Reading a nanobody interface with a DUF892 family protein

The target is a bacterial protein of the DUF892 family, possibly a single domain of it. The site brings together the target's N-terminal segment and two mostly helical stretches from farther along the chain.

Target sequence: MPLDIDSLTEYLNDHLGGAAGATDLLRRRLDEGRGNDELAELLAGIETHRTHLEELMAELGISHSVVRQTVGWVGERMAQLKLKGEALRDDGVRDLLELESLSIGVHGKQRLWLALAEIRGTHPALEALDLEWLIASGEEQQATVERHRLAAVRRAFANADG

Starting nanobody (VHH) sequence: QLQLVESGGGLVQPGGSLRLSCEASGSTFGIDVMAWYRQAPGKQRELVAWILSGGRTNYADSVKGRFTISRDNAKNTVYLQMNSLRPEDTAIYYCAAWQRVDSETWQHWGKGTPVTVSS

The predicted pose of the binder on its target:
Amino acid sequence: MPLDIDSLTEYLNDHLGGAAGATDLLRRRLDEGRGNDELAELLAGIETHRTHLEELMAELGISHSVVRQTVGWVGERMAQLKLKGEALRDDGVRDLLELESLSIGVHGKQRLWLALAEIRGTHPALEALDLEWLIASGEEQQATVERHRLAAVRRAFANADG
Amino acid sequence: QLQLVESGGGLVQPGGSLRLSCEASGSTFGIDVMAWYRQAPGKQRELVAWILSGGRTNYADSVKGRFTISRDNAKNTVYLQMNSLRPEDTAIYYCAAWQRVDSETWQHWGKGTPVTVSS
Repeated sequence: MPLDIDSLTEYLNDHLGGAAGATDLLRRRLDEGRGNDELAELLAGIETHRTHLEELMAELGISHSVVRQTVGWVGERMAQLKLKGEALRDDGVRDLLELESLSIGVHGKQRLWLALAEIRGTHPALEALDLEWLIASGEEQQATVERHRLAAVRRAFANADG
Repeated sequence: QLQLVESGGGLVQPGGSLRLSCEASGSTFGIDVMAWYRQAPGKQRELVAWILSGGRTNYADSVKGRFTISRDNAKNTVYLQMNSLRPEDTAIYYCAAWQRVDSETWQHWGKGTPVTVSS
């Protein structure tokens, strides 16, 4: 069964855009003193996953240039939530929407790895990729984001004064 | 039709060297990737090394530092220089190529060349 490399290229490029959004958000949060060791580890993990994706794209002969006209569907959803949060005067809800944007990013990334696992045998670059590790570490990233998101829900709605 | 023919296999003692060749013939346009795989008796076929048309290479951990893949695009030939051979390198070595046709990439396989590393 042949590999549709053009369609795969579009799919990978869309997901690469989402990774940039997630890392930018986490760096800003950490630089502003709104993070901790757990979020710093999350950023490092997402950066490692981005490196694996970029290396895969290079090994497939794919350019991840700005020829694409969008940041991809994942990145577009993240950007929408970020803009809504920035328009809010309530710091608690703004924080929650930031974390929901990040959640969209890490969930989208997980779908990428699971999809690549289904076509592993079609190209040596896919066979060489450590998908078991990527999938397992991606599950940990999703769990980390969810803990922080739920804590932000409590801060925004259960303990917030306004 | 793309055809791949391997050569250079044989019997060699541990610590020895062999150089495998794989020549592509027929419809050779669009070959983006060439690779070597191997299959030991009773085991699944595994990726050993691969090379893009631009020269970028990759290797399985078990052969890094001992094997070198190279490519002569003018001859449509890929080589595998195998040094410091060990008994566990004993396998049938297969050449493979990925050929771009329109929006798709098609894989092609050679018949294999046996390599035996034994005292």

All structures and binding effects here are computed predictions, and none is an experimental measurement. Numbering runs sequentially along each chain and follows no antibody scheme. Each mutant is made from the baseline, the best design so far, and compared with it. Substitutions are always in the binder.

Q: Arg56, in CDR2, forms a salt bridge with target Glu55. What does Arg56Tyr do?

A: Predicted affinity is lower, so arginine stays. The mutant cannot be placed reliably on the target, which leaves its contacts unknown. A rigid ring may be a poor substitute for a long, flexible side chain.

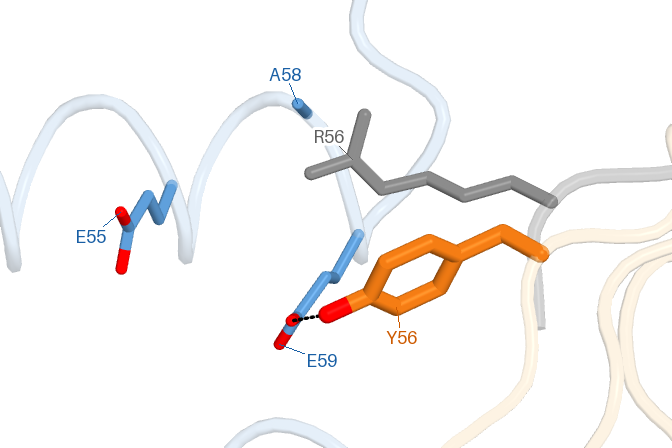
Arg56Tyr is shown with the old side chain in gray, the new one in orange, and target Glu55, Ala58 and Glu59 in blue. Here and below, any dashes link polar atoms that lie close in one sampled model; a bond that most other predictions lack is treated as absent in the text.

Q: Ser103, in CDR3, makes a backbone-to-backbone hydrogen bond with target Ile5 and rests against target Asp6. How does Ser103Thr fare?

A: It has lower predicted affinity and is set aside. Its binding geometry is uncertain, but threonine branches next to the backbone and might hinder the pairing of the two chains.

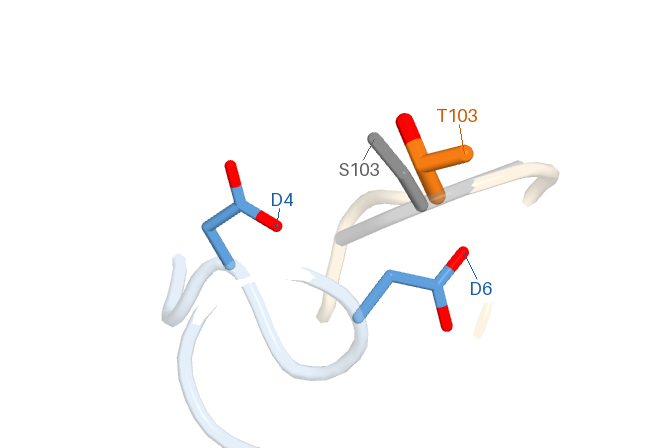
Ser103Thr is laid onto the earlier design's pose beside target Asp4 and Asp6.

Q: Glu104, in CDR3, lies against target Pro2. What follows from Glu104Tyr?

A: Predicted affinity is much higher, and this mutant becomes the baseline. Tyr104 touches target Asp4 as well as Pro2, while binder Trp50 loses contact with target Glu59 and Ala125. An aromatic ring probably suits the proline, and removing a negative charge near Asp4 may relieve repulsion.

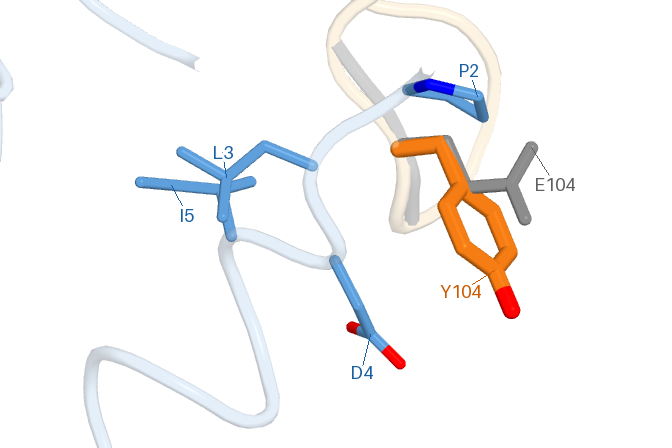
Glu104Tyr appears with target Pro2, Leu3, Asp4 and Ile5.

Q: In this baseline, binder Arg56 leans on target Glu59 and forms its salt bridge there. What happens with Arg56His?

A: The mutant comes out lower in predicted affinity and is dropped. Histidine only grazes Glu59, probably because the short, mostly neutral ring lacks arginine's reach.

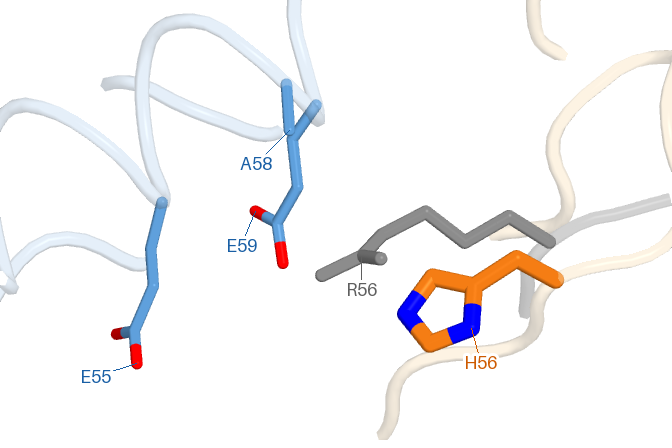
Arg56His is drawn near target Glu55, Ala58 and Glu59.

Q: Arg100, in CDR3, contacts target Ile5 and forms a salt bridge with target Asp6. How does Arg100Asn compare?

A: Its predicted affinity is far lower, so Arg100 remains. No trustworthy bound arrangement emerges. Asparagine is neutral and short, so it presumably gives up both the charge pairing and the nonpolar contact.

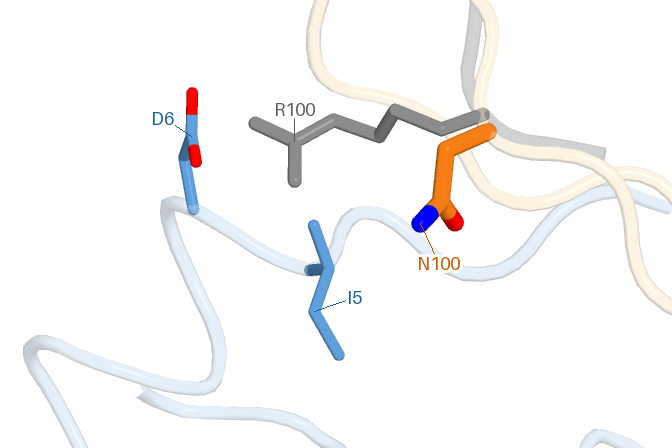
Arg100Asn is shown beside target Ile5 and Asp6.

Q: Trp98, in CDR3, hydrogen-bonds to the backbone of target Thr122 and sits against target His123 and Pro124. What is the effect of Trp98Phe?

A: Predicted affinity is about the same, and the baseline keeps tryptophan. Phenylalanine loses the hydrogen bond but still meets His123 and Pro124, suggesting that ring packing matters more than that bond.

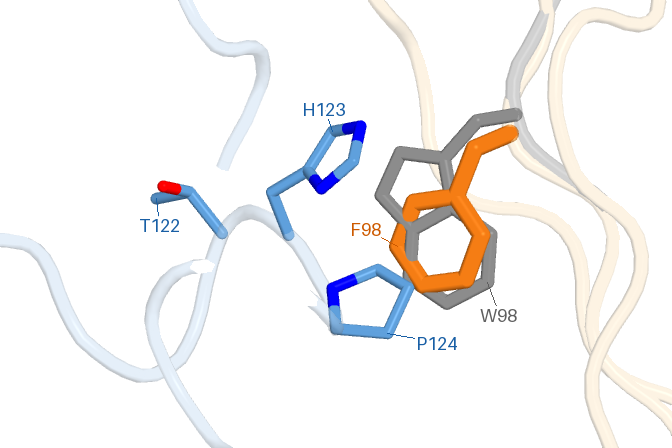
Trp98Phe appears with target Thr122, His123 and Pro124.

Q: Thr105, in CDR3, touches target Leu3, and their backbones share a hydrogen bond. What does Thr105Val do?

A: It gives higher predicted affinity and joins Tyr104 in the baseline. Valine keeps the backbone bond and shifts its packing to target Ile5, where a nonpolar group plausibly fits better than a hydroxyl. Elsewhere, binder Trp50 regains target Glu59 and Ala125, and binder Ser103 gains a hydrogen bond to target Asp6, which may also contribute.

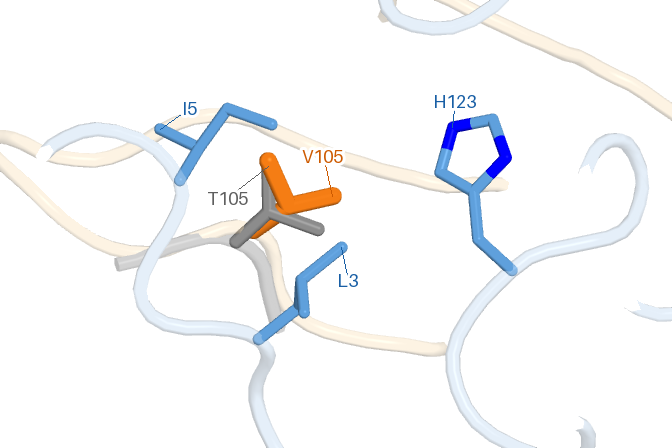
Thr105Val is drawn with target Leu3, Ile5 and His123.

Q: Trp50, in CDR2, covers target Glu59, Pro124 and Ala125. What comes of Trp50Arg?

A: Predicted affinity is much lower, and the substitution is discarded. Arginine forms a salt bridge with Glu59 and still reaches Pro124 and Ala125, so the contacts alone do not explain the drop. This partly nonpolar patch may favor an aromatic face over a charge that is costly to take out of water.

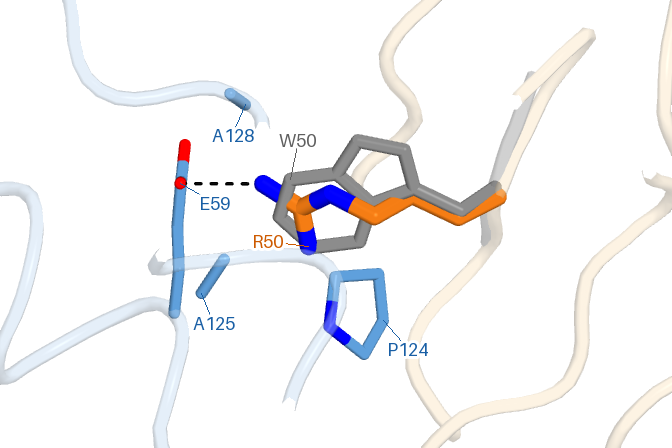
Trp50Arg is shown among target Glu59, Pro124, Ala125 and Ala128.

Q: Binder Tyr104 rests on target Pro2 and Asp4. How does Tyr104Phe fare?

A: There is little change in predicted affinity, and tyrosine stays. Phenylalanine makes the same contacts, so the hydroxyl appears dispensable.

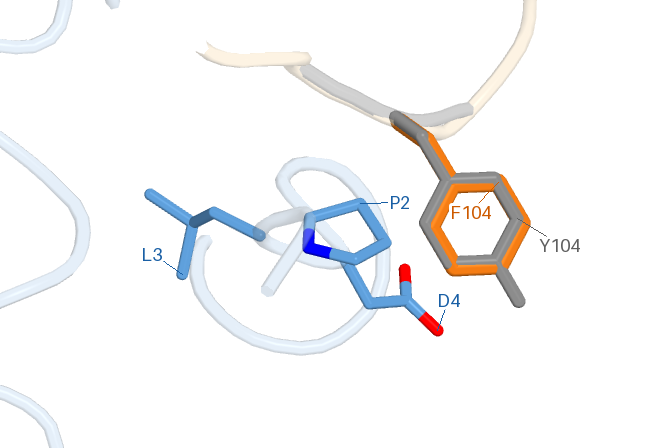
Tyr104Phe appears beside target Pro2, Leu3 and Asp4.

Q: Asn58, in CDR2, only brushes target Glu59 in this baseline. What happens with Asn58Asp?

A: Predicted affinity holds roughly level, so asparagine is retained. Aspartate makes marginal contact with target Ala128, and binder Gln107 gains a hydrogen bond to the backbone of target Thr122. Position 58 may be too lightly engaged here for the swap to matter.

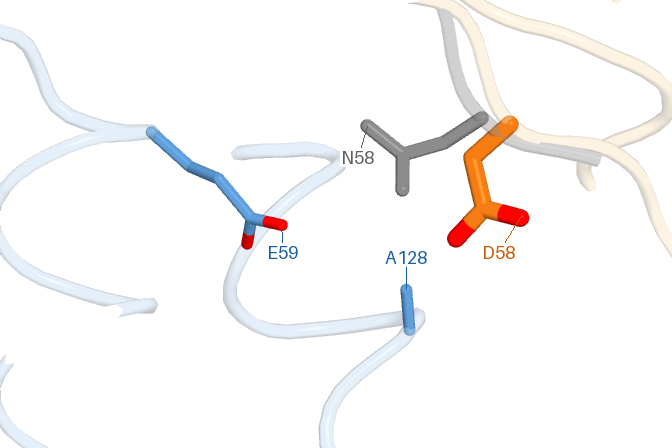
Asn58Asp is drawn with target Glu59 and Ala128.

Q: Binder Ser103 now both touches and hydrogen-bonds to target Asp6, alongside its backbone bond to target Ile5. What does Ser103Thr do in this setting?

A: Predicted affinity is lower, and serine stays. Threonine keeps the backbone bond and still touches Asp6, but loses the hydrogen bond to it. Its branching methyl group may force a less favorable orientation.

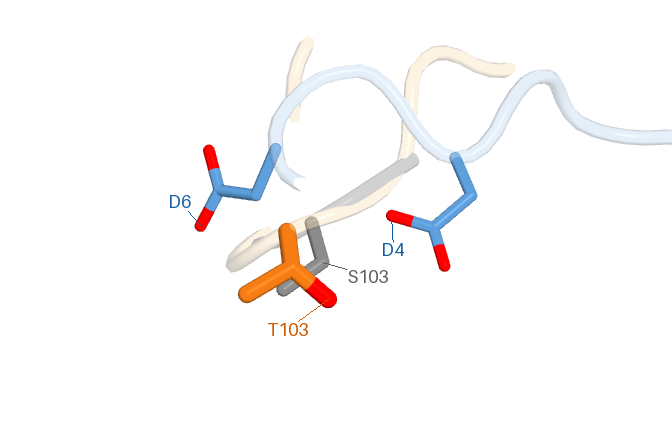
Ser103Thr is shown next to target Asp4 and Asp6.

Q: Binder Trp50 still lies across target Glu59, Pro124 and Ala125. How does Trp50Phe compare?

A: This mutant has higher predicted affinity, and Phe50 is carried forward. It meets the same target residues, while binder Arg56 gains contact with target Ala58 and binder Asn58 hydrogen-bonds to target Glu59. The smaller ring may let CDR2 settle more snugly against the helix.

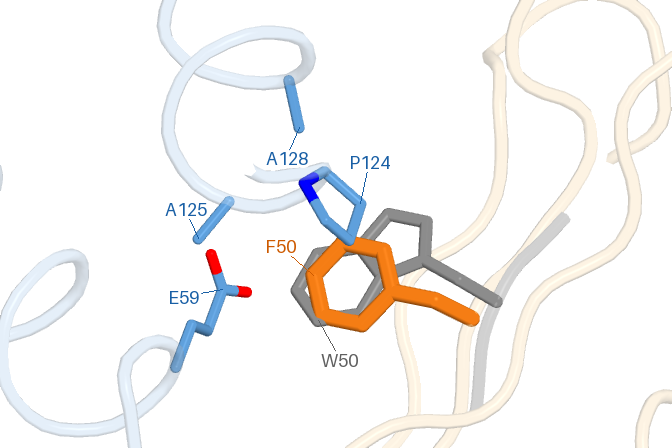
Trp50Phe appears with target Glu59, Pro124, Ala125 and Ala128.

Q: Binder Arg56 now lies along target Ala58 and Glu59 without a salt bridge. What follows from Arg56Met?

A: Predicted affinity is essentially unchanged, and arginine remains. Methionine touches the same residues. Together with the tyrosine and histidine mutants, this suggests that flexible length matters more than charge, although those were made on different baselines.

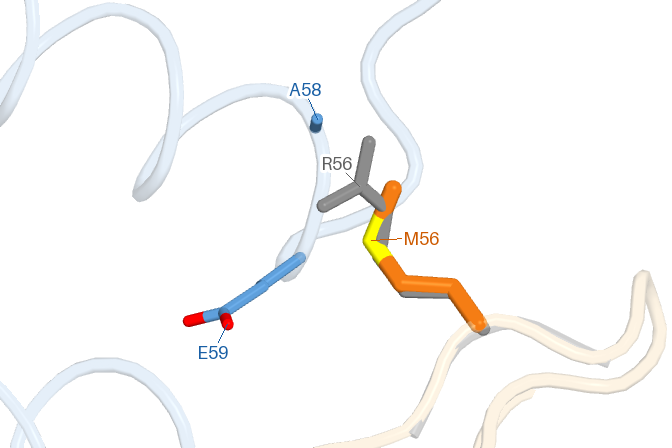
Arg56Met is drawn beside target Ala58 and Glu59.

Q: Binder Val105 pairs its backbone with target Leu3 and contacts target Ile5. What is the effect of Val105Tyr?

A: The two designs have similar predicted affinity, so valine stays. Tyrosine keeps both interactions, adds contact with target Leu3 and His123, and hydrogen-bonds to the backbone of target Leu60. The contacts do not explain why these additions bring no gain.

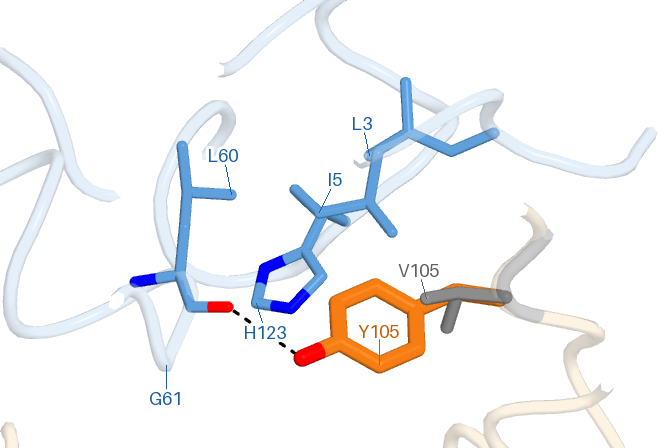
Val105Tyr is shown with target Leu3, Ile5, Leu60, Gly61 and His123.

Q: Binder Ser103 bonds to the backbone of target Ile5, and both touches and hydrogen-bonds to target Asp6. How does Ser103His fare?

A: Predicted affinity hardly moves, and the baseline stands. Histidine preserves all these interactions. Since a larger residue fits, threonine's difficulty probably lies in its branching close to the backbone.

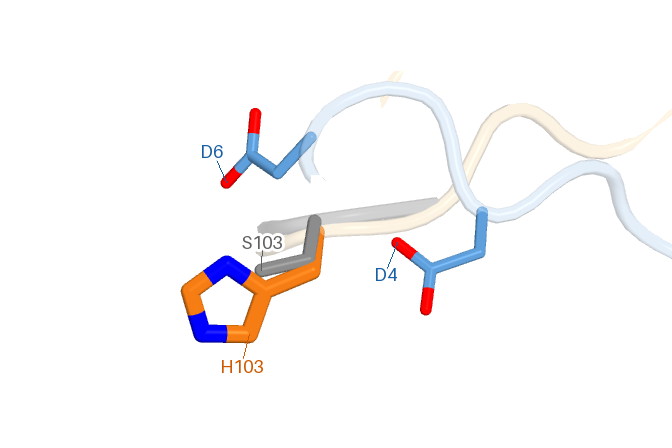
Ser103His appears next to target Asp4 and Asp6.

Q: With binder Val105 against target Ile5 and backbone-bonded to target Leu3, what does Val105Ala do?

A: It leaves predicted affinity about the same, and valine is kept. Alanine retains both interactions, while binder Ser103 moves a hydrogen bond from target Asp6 to Asp4. Size seems unimportant here: valine, tyrosine and alanine all reach Ile5, which threonine does not.

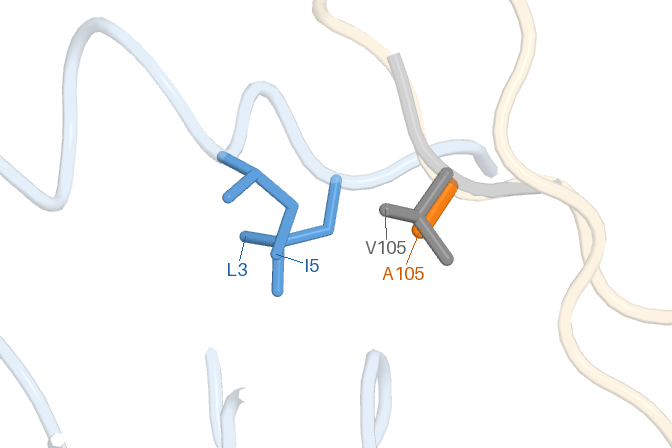
Val105Ala is drawn with target Leu3 and Ile5.

Q: Binder Arg100 still lies against target Ile5 and pairs its charge with target Asp6. What happens with Arg100Met?

A: The result is lower predicted affinity, so arginine stays. Methionine has no salt bridge and only skims Ile5. As both neutral replacements lose ground, the positive charge probably matters, perhaps also by holding the side chain against Ile5.

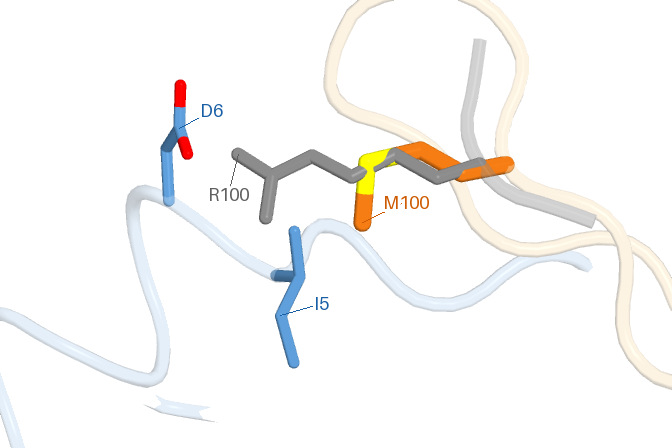
Arg100Met is shown beside target Ile5 and Asp6.

The best design of the series is Trp50Phe/Glu104Tyr/Thr105Val. Its predicted affinity is much higher than that of the start, and its interface is modelled with confidence.

Final sequence: QLQLVESGGGLVQPGGSLRLSCEASGSTFGIDVMAWYRQAPGKQRELVAFILSGGRTNYADSVKGRFTISRDNAKNTVYLQMNSLRPEDTAIYYCAAWQRVDSYVWQHWGKGTPVTVSS

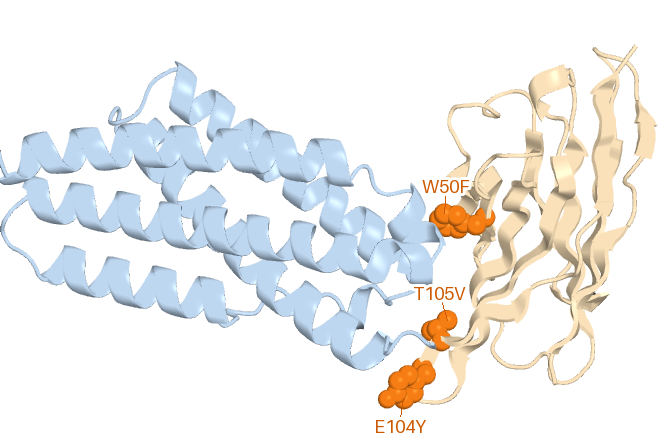
The whole final complex shows the target in pale blue and the binder in pale orange, with the Trp50Phe/Glu104Tyr/Thr105Val side chains as orange spheres.

Against this target, the predictions favor a CDR3 that runs along the N-terminal segment, with binder positions 103 and 105 bonding to the backbones of target Ile5 and Leu3. They favor arginine at 100 opposite target Asp6, serine or histidine at 103, and tyrosine or phenylalanine at 104 over target Pro2 and Asp4. Valine, alanine and tyrosine serve about equally at 105.

Around target Pro124, the predictions favor aromatic binder residues: tryptophan or phenylalanine at 98, and phenylalanine ahead of tryptophan at 50. A long, flexible arginine or methionine at 56 suits target Ala58 and Glu59. Binder Tyr37, Leu47, Leu52 and Trp106 also line the modelled interface, but their preferences are untested. The computed results argue most strongly against arginine at 50, asparagine at 100 and glutamate at 104, and also against methionine at 100, tyrosine or histidine at 56, and threonine at 103 or 105.